The starting design is an antibody Fv modelled against bacterial small ribosomal subunit protein bS16. Its heavy CDR3 lies along a target strand and the beginning of the next helix, while the light chain meets the adjoining surface. All structures and binding outcomes here are computer predictions, not measurements.

Target: MAVKLRLKRVGARNTPAYRIVATDGRNPRDGRPKEELGTYEPLSKNEPNFSINLERAEYWLSVGAQPSDTVRSFIRKARRASKAADA

Starting design: VH: EVQLVESGGGLVKPGGSLRLSCAASGFRVRRSTMHWVRQTPEKRLEWVATIEADSGETYFPDSVKGRFTISRDNAKNSLYLQMNSLRAEDTAVYYCARGYVLVVGMKHHPITVWGQGTTVTVSS VL: DIVMTQTPLSLSVTPGQPASISCKSSQRLPEIYGFINLNWYLQKPGQSPQLLIYYVKYRYSGVPDRFSGSGSGTDFTLKISRVEAEDVGVYYCMQMDQYPFTFGGGTKVEIK

Predicted starting complex, target first:
């Protein structure tokens, strides 16, 4: 019953695009996620090339969700960028 | 806990000036995008100023541009609104407000904390 | 400037019944990285505004799940599945997509 934080592919036609999702680890890859947390476009020249709702990601982590290595990296970067210091 | 406390409101004649202060606690003002938002007697909300986190770049709507300035004092952890050439339509409750990064990657962030407000009345 | 138009201006609701508030923008609010910068605030009597829903559909911390948001383009909706006495106040939408940031005119919700 473990929740995972992972990428869900939504791109087509050699244009990779992903949603960052919280999902039940037993769900089919194309099933409905519990929550969408953000987006990732690996070929985008924008900086950053991802977005993530850090508040919701932290909630899922607090209840034991297991992030993939890529999502873990995004969370780490988001924590540094949020500037929520002292709060 | 995060708190914002406004002061400096009062009664002023048209053409006058007033300086509002906002004392912040629980976070560093320099590290947050900060705003002033006012509420008219008719209960409409109007954004009136922004100072960006770190850079200190400022933005205003046309209705107050050139008359209002926003600034911060990092040592006192305080935000200010200098209002000049006041008009009757500037009568409102003025709120200090904090933007907070809820979604990394977005350019503009929701206001998550508002002060209790300070009342400015512009009347002859 | 983006004009935000809320309907209805006021709403009188029997406790336990649903409520729905519309917010329409004068121009499309773009989806940037999967998010639209349209937020909802509640101002309870005698209080400052408080954040309810950010980026169209995300409930802020502490907001009950009877509140939900939806929409895209120019049309946005806040729904309360079962109105309670504590939900009384004025609801505002706000776009922060571009300067000047603008609010809707407000929708007063009261219990009949």
């Amino acid at each position: 019953m473990a929740v995972k934080l992972r990428l869900k592919r939504v791109g087509a036609r050699n244009t990779p695009a992903y949603r960052i999702v919280a999902t039940d680890g037993r769900n089919p890859r194309d099933g409905r996620p519990k929550e969408e947390l953000g987006t990732y476009e690996p070929l985008s020249k924008n900086e950053p090339n991802f977005s993530i709702n850090l508040e919701r990601a932290e909630y899922w982590l607090s209840v034991g969700a297991q992030p993939s290595d890529t999502v873990r990296s995004f969370i780490r970067k988001a924590r540094r960028a949020s500037k929520a210091a002292d709060a | 806990e995060v708190q914002l406390v406004e002061s400096g409101g009062g009664l002023v004649k048209p053409g006058g000036s007033l300086r509002l202060s906002c004392a912040a606690s629980g976070f560093r003002v320099r590290r947050s995008t900060m705003h002033w938002v006012r509420q008219t007697p008719e209960k409409r909300l109007e954004w009136v100023a922004t100072i960006e986190a770190d850079s200190g770049e400022t933005y205003f709507p046309d209705s107050v541009k050139g008359r209002f300035t926003i600034s911060r004092d990092n040592a006192k952890n305080s935000l200010y609104l200098q209002m000049n050439s006041l008009r009757a339509e500037d009568t409102a409750v003025y709120y200090c407000a904090r933007g907070y990064v809820l979604v990394v990657g977005m350019k503009h962030h929701p206001i998550t904390v508002w002060g209790q407000g300070t009342t400015v009345t512009v009347s002859s | 400037d983006i004009v935000m138009t809320q309907t209805p201006l006021s709403l009188s609701v029997t406790p336990g019944q649903p409520a729905s508030i519309s917010c329409k923008s004068s121009q499309r609010l773009p989806e940037i990285y999967g998010f639209i910068n349209l937020n909802w605030y509640l101002q309870k009597p005698g209080q400052s505004p408080q954040l309810l829903i950010y980026y169209v559909k995300y409930r802020y911390s502490g907001v009950p799940d009877r509140f939900s948001g939806s929409g895209s383009g120019t049309d946005f909706t806040l729904k309360i599945s079962r109105v309670e006495a504590e939900d009384v106040g004025v609801y505002y939408c706000m776009q922060m997509d571009q300067y000047p940031f603008t609010f809707g005119g407000g929708t007063k919700v009261e219990i009949k």

Numbering is sequential along each chain. Heavy L102 and V104 form backbone-to-backbone hydrogen bonds with target L54 and I52, respectively. Light Y33 and F35 lie against target S51, and light Y54 and S61 hydrogen-bond to target E55.

## Heavy G105D

What happens when a heavy CDR3 glycine becomes aspartate?

G105D ranks worse than the start and is dropped. The glycine only grazes target P48, F50 and S51, and the candidate cannot be placed reliably on the target. The loop may need glycine's small size or flexibility here.

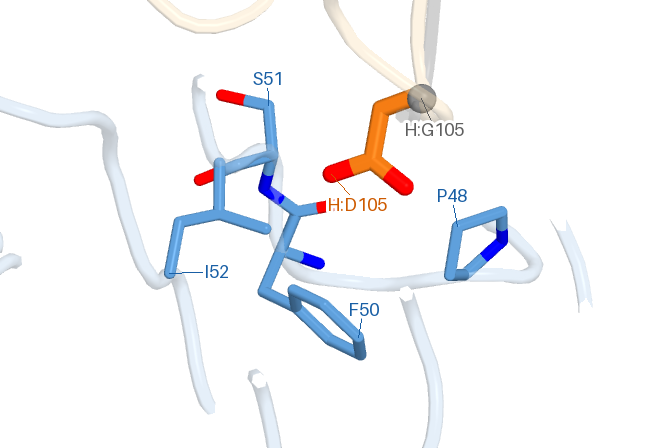
Heavy G105D is overlaid on the earlier pose, with the old residue in gray, the new side chain in orange and target P48, F50, S51 and I52 in blue. Dashes in these pictures mark polar contacts in a single prediction; some don't hold up in repeat predictions, and the text doesn't count them.

## Heavy L102G

How does removing a leucine side chain from the same loop affect the design?

L102G is predicted to boost binding and gives the best design so far. The backbone bond to target L54 survives, although packing against target E55 and some contacts elsewhere disappear. Heavy Y100 now meets target A85, and light E31 forms a salt bridge with target R19, so the benefit may be indirect.

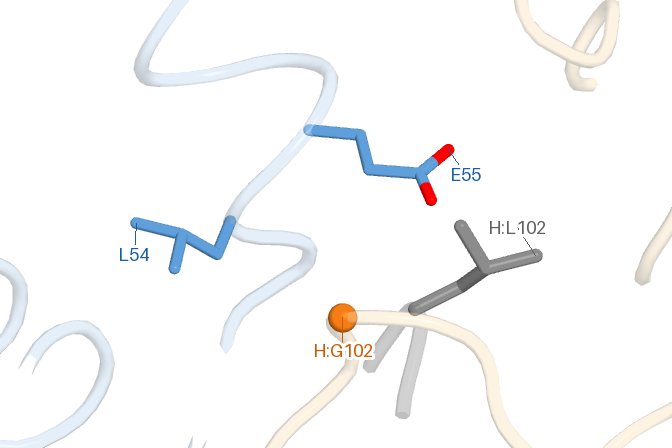
Heavy L102G is shown with target L54 and E55.

## Light F35Q

Can glutamine stand in for phenylalanine in light CDR1?

Predicted affinity is far lower with F35Q, so phenylalanine stays. Its ring rests against target G38 and N53, whereas the candidate has no dependable binding arrangement. A flexible, polar side chain probably cannot replace that flat surface.

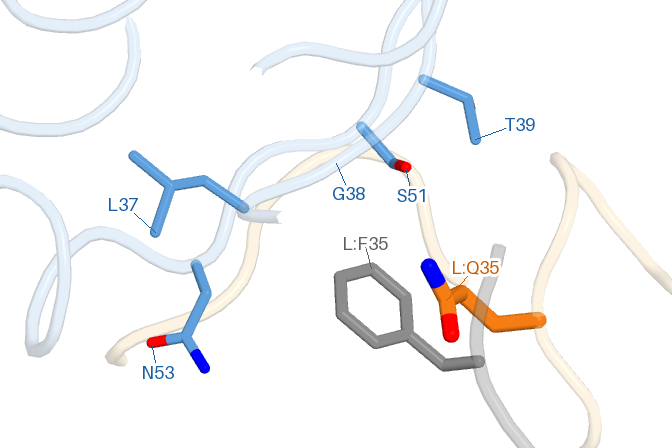
Light F35Q appears beside target G38, S51 and N53.

## Light E31D

Does the length of this light CDR1 acid matter?

E31D makes a poorer predicted binder and is set aside. Glutamate pairs with target R19, but aspartate makes no lasting target contact. The charge is the same, so the shorter side chain probably fails to reach.

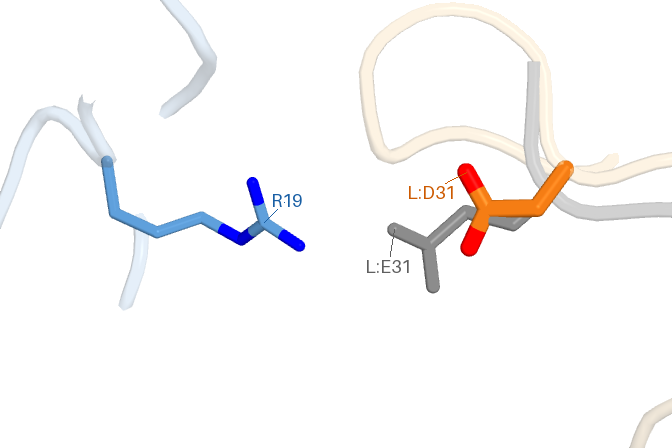
Light E31D is shown with target R19.

## Heavy G26S/G102Y/V104A

What comes of changing heavy CDR1 and CDR3 together?

G26S/G102Y/V104A ranks far worse, cannot be positioned with confidence and is discarded. Beforehand, heavy G26 has no stable target contact, heavy G102 bonds to target L54, and heavy V104 nestles against target F50 and A78. Losing valine's packing or adding tyrosine's bulk could hurt, but the effects cannot be separated.

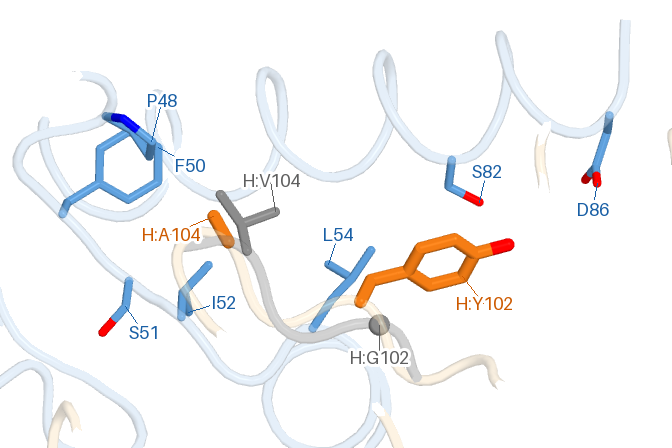
Heavy G102Y/V104A is drawn with target residues including F50, I52 and L54.

## Light Y33R

How does arginine compare with tyrosine in light CDR1?

Y33R yields a far better predicted binder and is carried forward with heavy L102G. The backbone keeps its hydrogen bonds to target T39 and S51, while the new side chain bonds to the backbone of target P48 and F50. Arginine's long reach and ability to donate hydrogen bonds to carbonyl oxygens plausibly explain the gain.

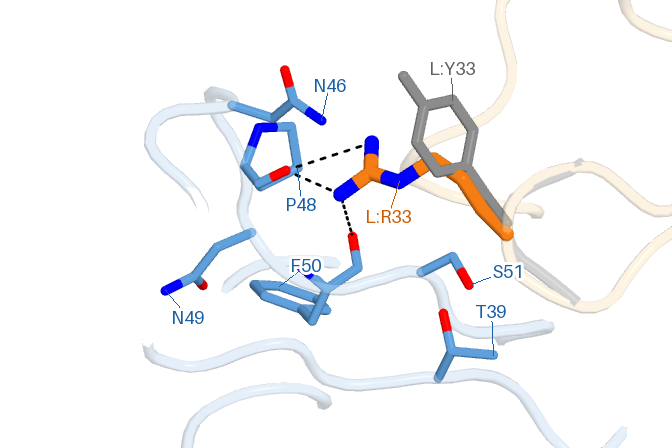
Light Y33R appears with target T39, P48, F50 and S51.

## Heavy R98W

What if tryptophan replaces arginine at the base of heavy CDR3?

R98W is predicted to diminish binding and is not kept. The salt bridge to target D86 goes, and tryptophan finds no steady partner. Heavy R28 and R31 also lose touch with target A87 and A85, suggesting that the charge pair helps hold the target's C-terminal end.

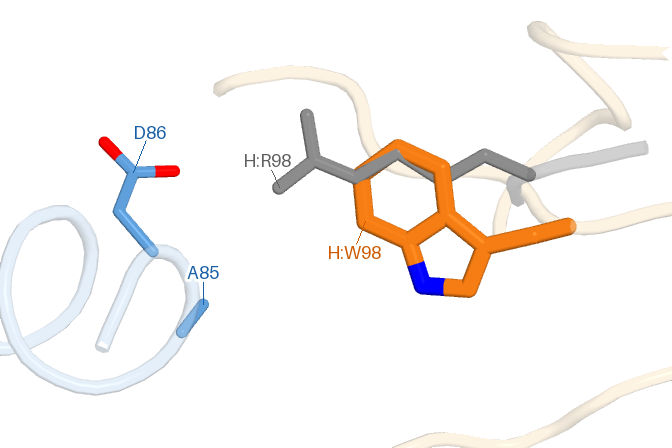
Heavy R98W is shown beside target A85 and D86.

## Heavy V101H

What does histidine do in place of this heavy CDR3 valine?

V101H leaves predicted affinity about the same, so valine remains for now. Valine just brushes target E55, while histidine leans on target A85. Heavy Y100 meanwhile trades contacts with target S82 and A85 for a hydrogen bond to target E55, so gains and losses may cancel.

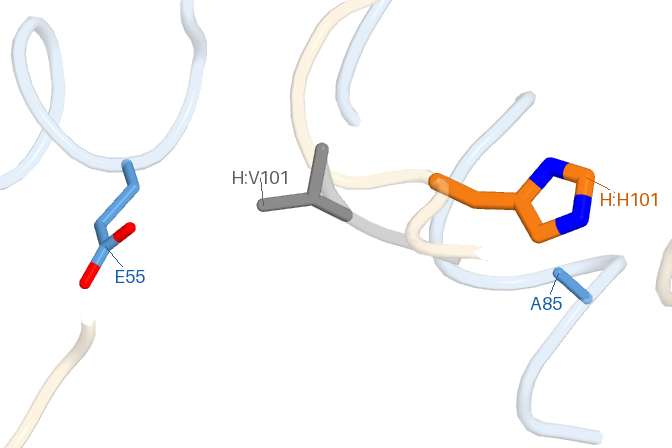
Heavy V101H is drawn with target E55 and A85.

## Heavy G102A

Does adding a methyl group to this heavy CDR3 glycine make a difference?

G102A ranks worse than the best design so far and is dropped. The backbone bond to target L54 persists. Heavy Y100 loses target A85, while heavy V103 and light Y58 gain packing with target I52 and E35. These mixed changes do not clearly explain the decline.

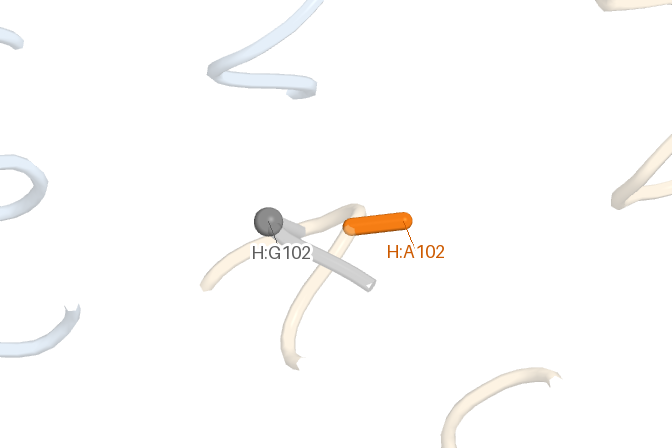
Heavy G102A is shown with no target residue near enough to draw.

## Heavy G105M

How does methionine fare at position 105 of heavy CDR3?

With G105M, predicted affinity is far lower, and glycine stays. Its light touch on target P48, F50 and S51 gives way to an uncertain binding arrangement. Since both charged and nonpolar replacements rank worse, limited room or backbone shape is a likelier cause than charge alone.

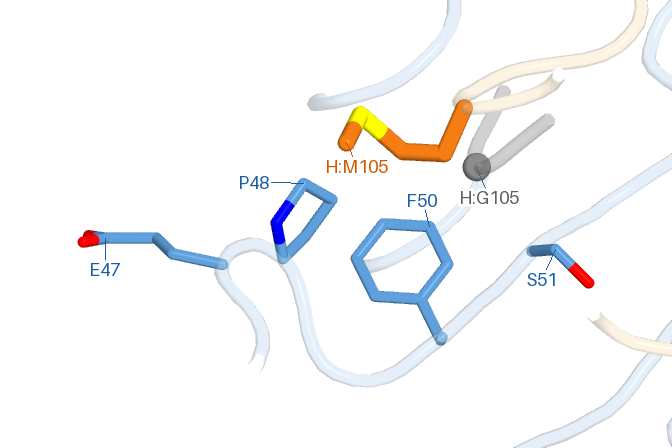
Heavy G105M appears with target E47, P48, F50 and S51.

## Heavy R98I

Does isoleucine suit the base of heavy CDR3?

R98I gives a far poorer predicted binder and is discarded. Isoleucine cannot reproduce arginine's salt bridge to target D86, and no reliable pose emerges. Together with the tryptophan result, this suggests that the positive charge matters.

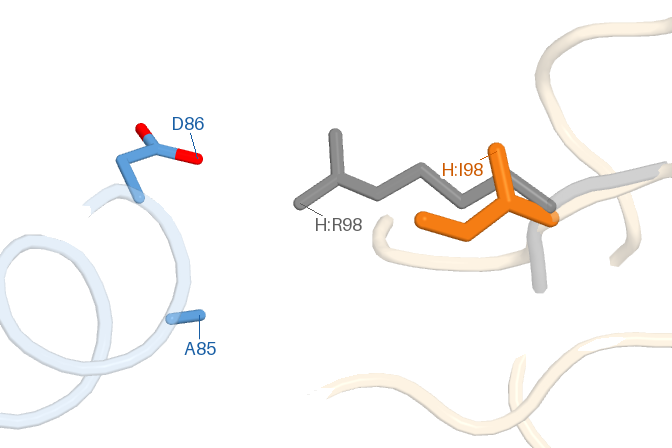
Heavy R98I is overlaid on the earlier pose beside target A85 and D86.

## Light F35Y

What follows from adding a hydroxyl to this light CDR1 ring?

F35Y ranks far worse, so phenylalanine is retained. Packing against target G38 and N53 is replaced by hydrogen bonds to the backbone of target L37 and N53, and heavy Y100 changes partners. The contacts alone do not explain so large a drop, though the glutamine result also suggests that polar groups fit poorly here.

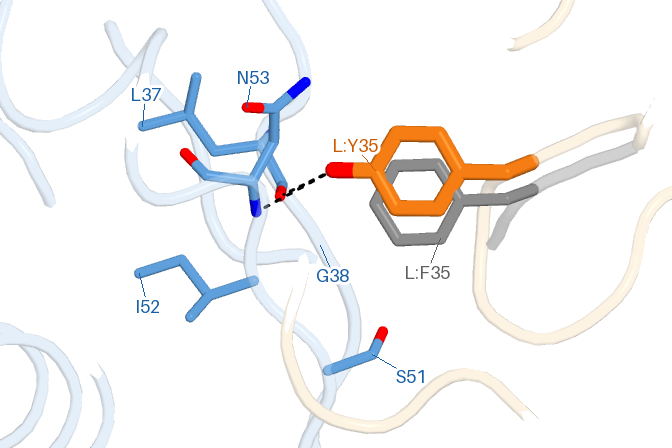
Light F35Y is shown with target L37, G38 and N53.

## Heavy V101P/G102L and light Y60R

What happens when proline and leucine enter heavy CDR3 and arginine enters light CDR2?

Heavy V101P/G102L with light Y60R is predicted to boost binding greatly, making this candidate the best design so far. Where light Y60 only skims target E55, arginine presses against it and forms a salt bridge. Heavy L102 also lies against target E55 and keeps the backbone bond to target L54. Heavy P101 makes slight contact with target A85, and heavy Y100 gains a hydrogen bond to target D86.

The new charge pair and a loop stiffened by proline may both help, but no mutation can be credited alone. Removing this leucine ranks better in the starting design, so its value may depend on its neighbours.

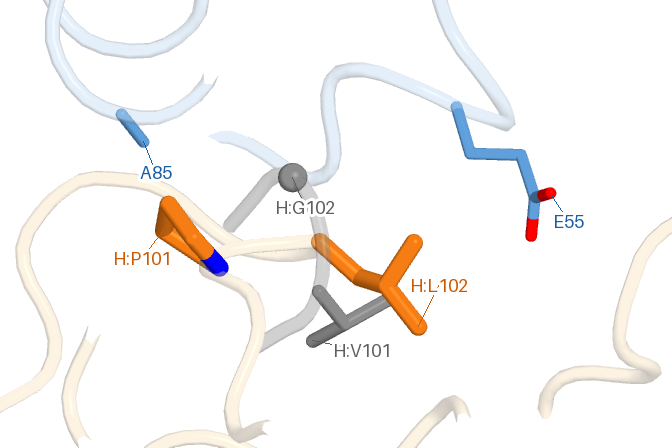
Heavy V101P/G102L is drawn with target E55 and A85.

## Heavy S32N

How does the design respond to asparagine in heavy CDR1?

S32N ranks about the same and is not adopted. Serine scarcely reaches target A85, whereas asparagine rests against it and hydrogen-bonds to its backbone. Heavy R31 loses its own contact with that residue, perhaps offsetting the gain.

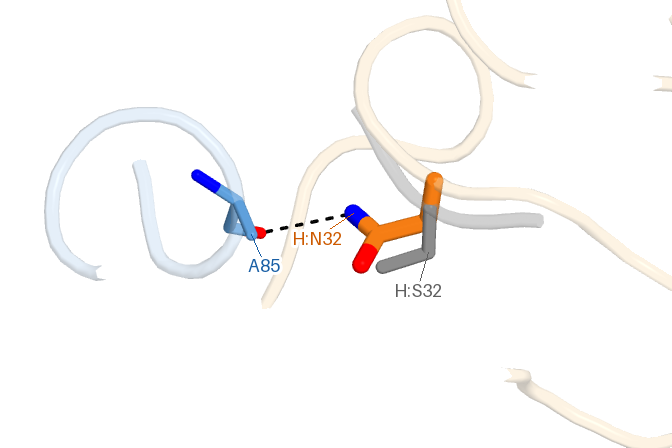
Heavy S32N appears beside target A85.

## Heavy L102I

Does side-chain branching matter at this heavy CDR3 position?

Predicted affinity is essentially unchanged with L102I, and leucine stays. Isoleucine preserves both the backbone bond to target L54 and the packing against target E55. Light F35 loses contact with target S51 at no apparent cost.

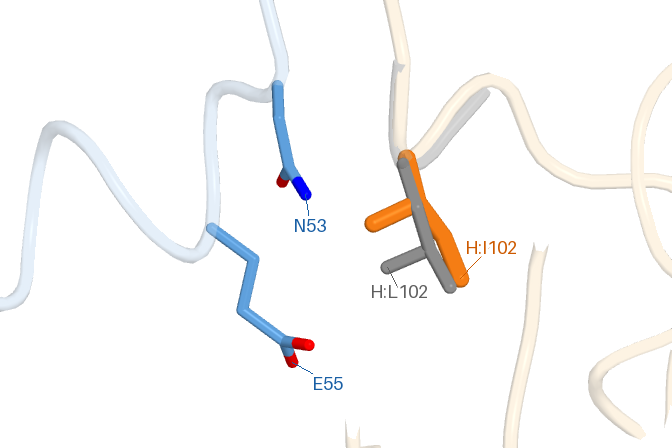
Heavy L102I is shown with target N53 and E55.

## What the predictions favor

The best design overall carries heavy V101P and light Y33R/Y60R, with heavy position 102 back at its original leucine. It ranks far better than the start, and its interface is predicted with confidence.

Final design: VH: EVQLVESGGGLVKPGGSLRLSCAASGFRVRRSTMHWVRQTPEKRLEWVATIEADSGETYFPDSVKGRFTISRDNAKNSLYLQMNSLRAEDTAVYYCARGYPLVVGMKHHPITVWGQGTTVTVSS VL: DIVMTQTPLSLSVTPGQPASISCKSSQRLPEIRGFINLNWYLQKPGQSPQLLIYYVKYRRSGVPDRFSGSGSGTDFTLKISRVEAEDVGVYYCMQMDQYPFTFGGGTKVEIK

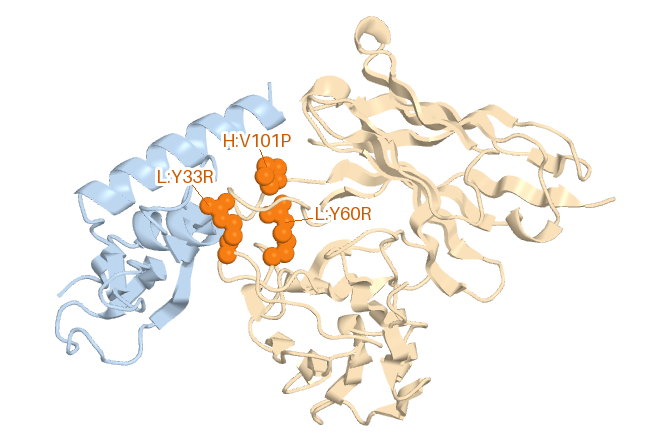
The final complex shows the target in pale blue, the binder in pale orange and the side chains that differ from the start as orange spheres.

The predictions favor a heavy CDR3 that pairs its backbone with target I52 and L54 through heavy positions 104 and 102, with valines at heavy 103 and 104 and glycine at heavy 105. Alongside heavy P101 and light R60, leucine and isoleucine serve about equally at heavy 102.

Around that core, they favor long, complementary charges: heavy R98 for target D86, light E31 for target R19 and, though tested only in combination, light R60 for target E55. Light 33 does well as an arginine reaching the backbone of target P48 and F50, and light 35 as a phenylalanine against target G38 and N53.

They disfavor aspartate or methionine at heavy 105, hydrophobic replacements at heavy 98, a shorter acid at light 31 and polar groups at light 35, even ones that add hydrogen bonds.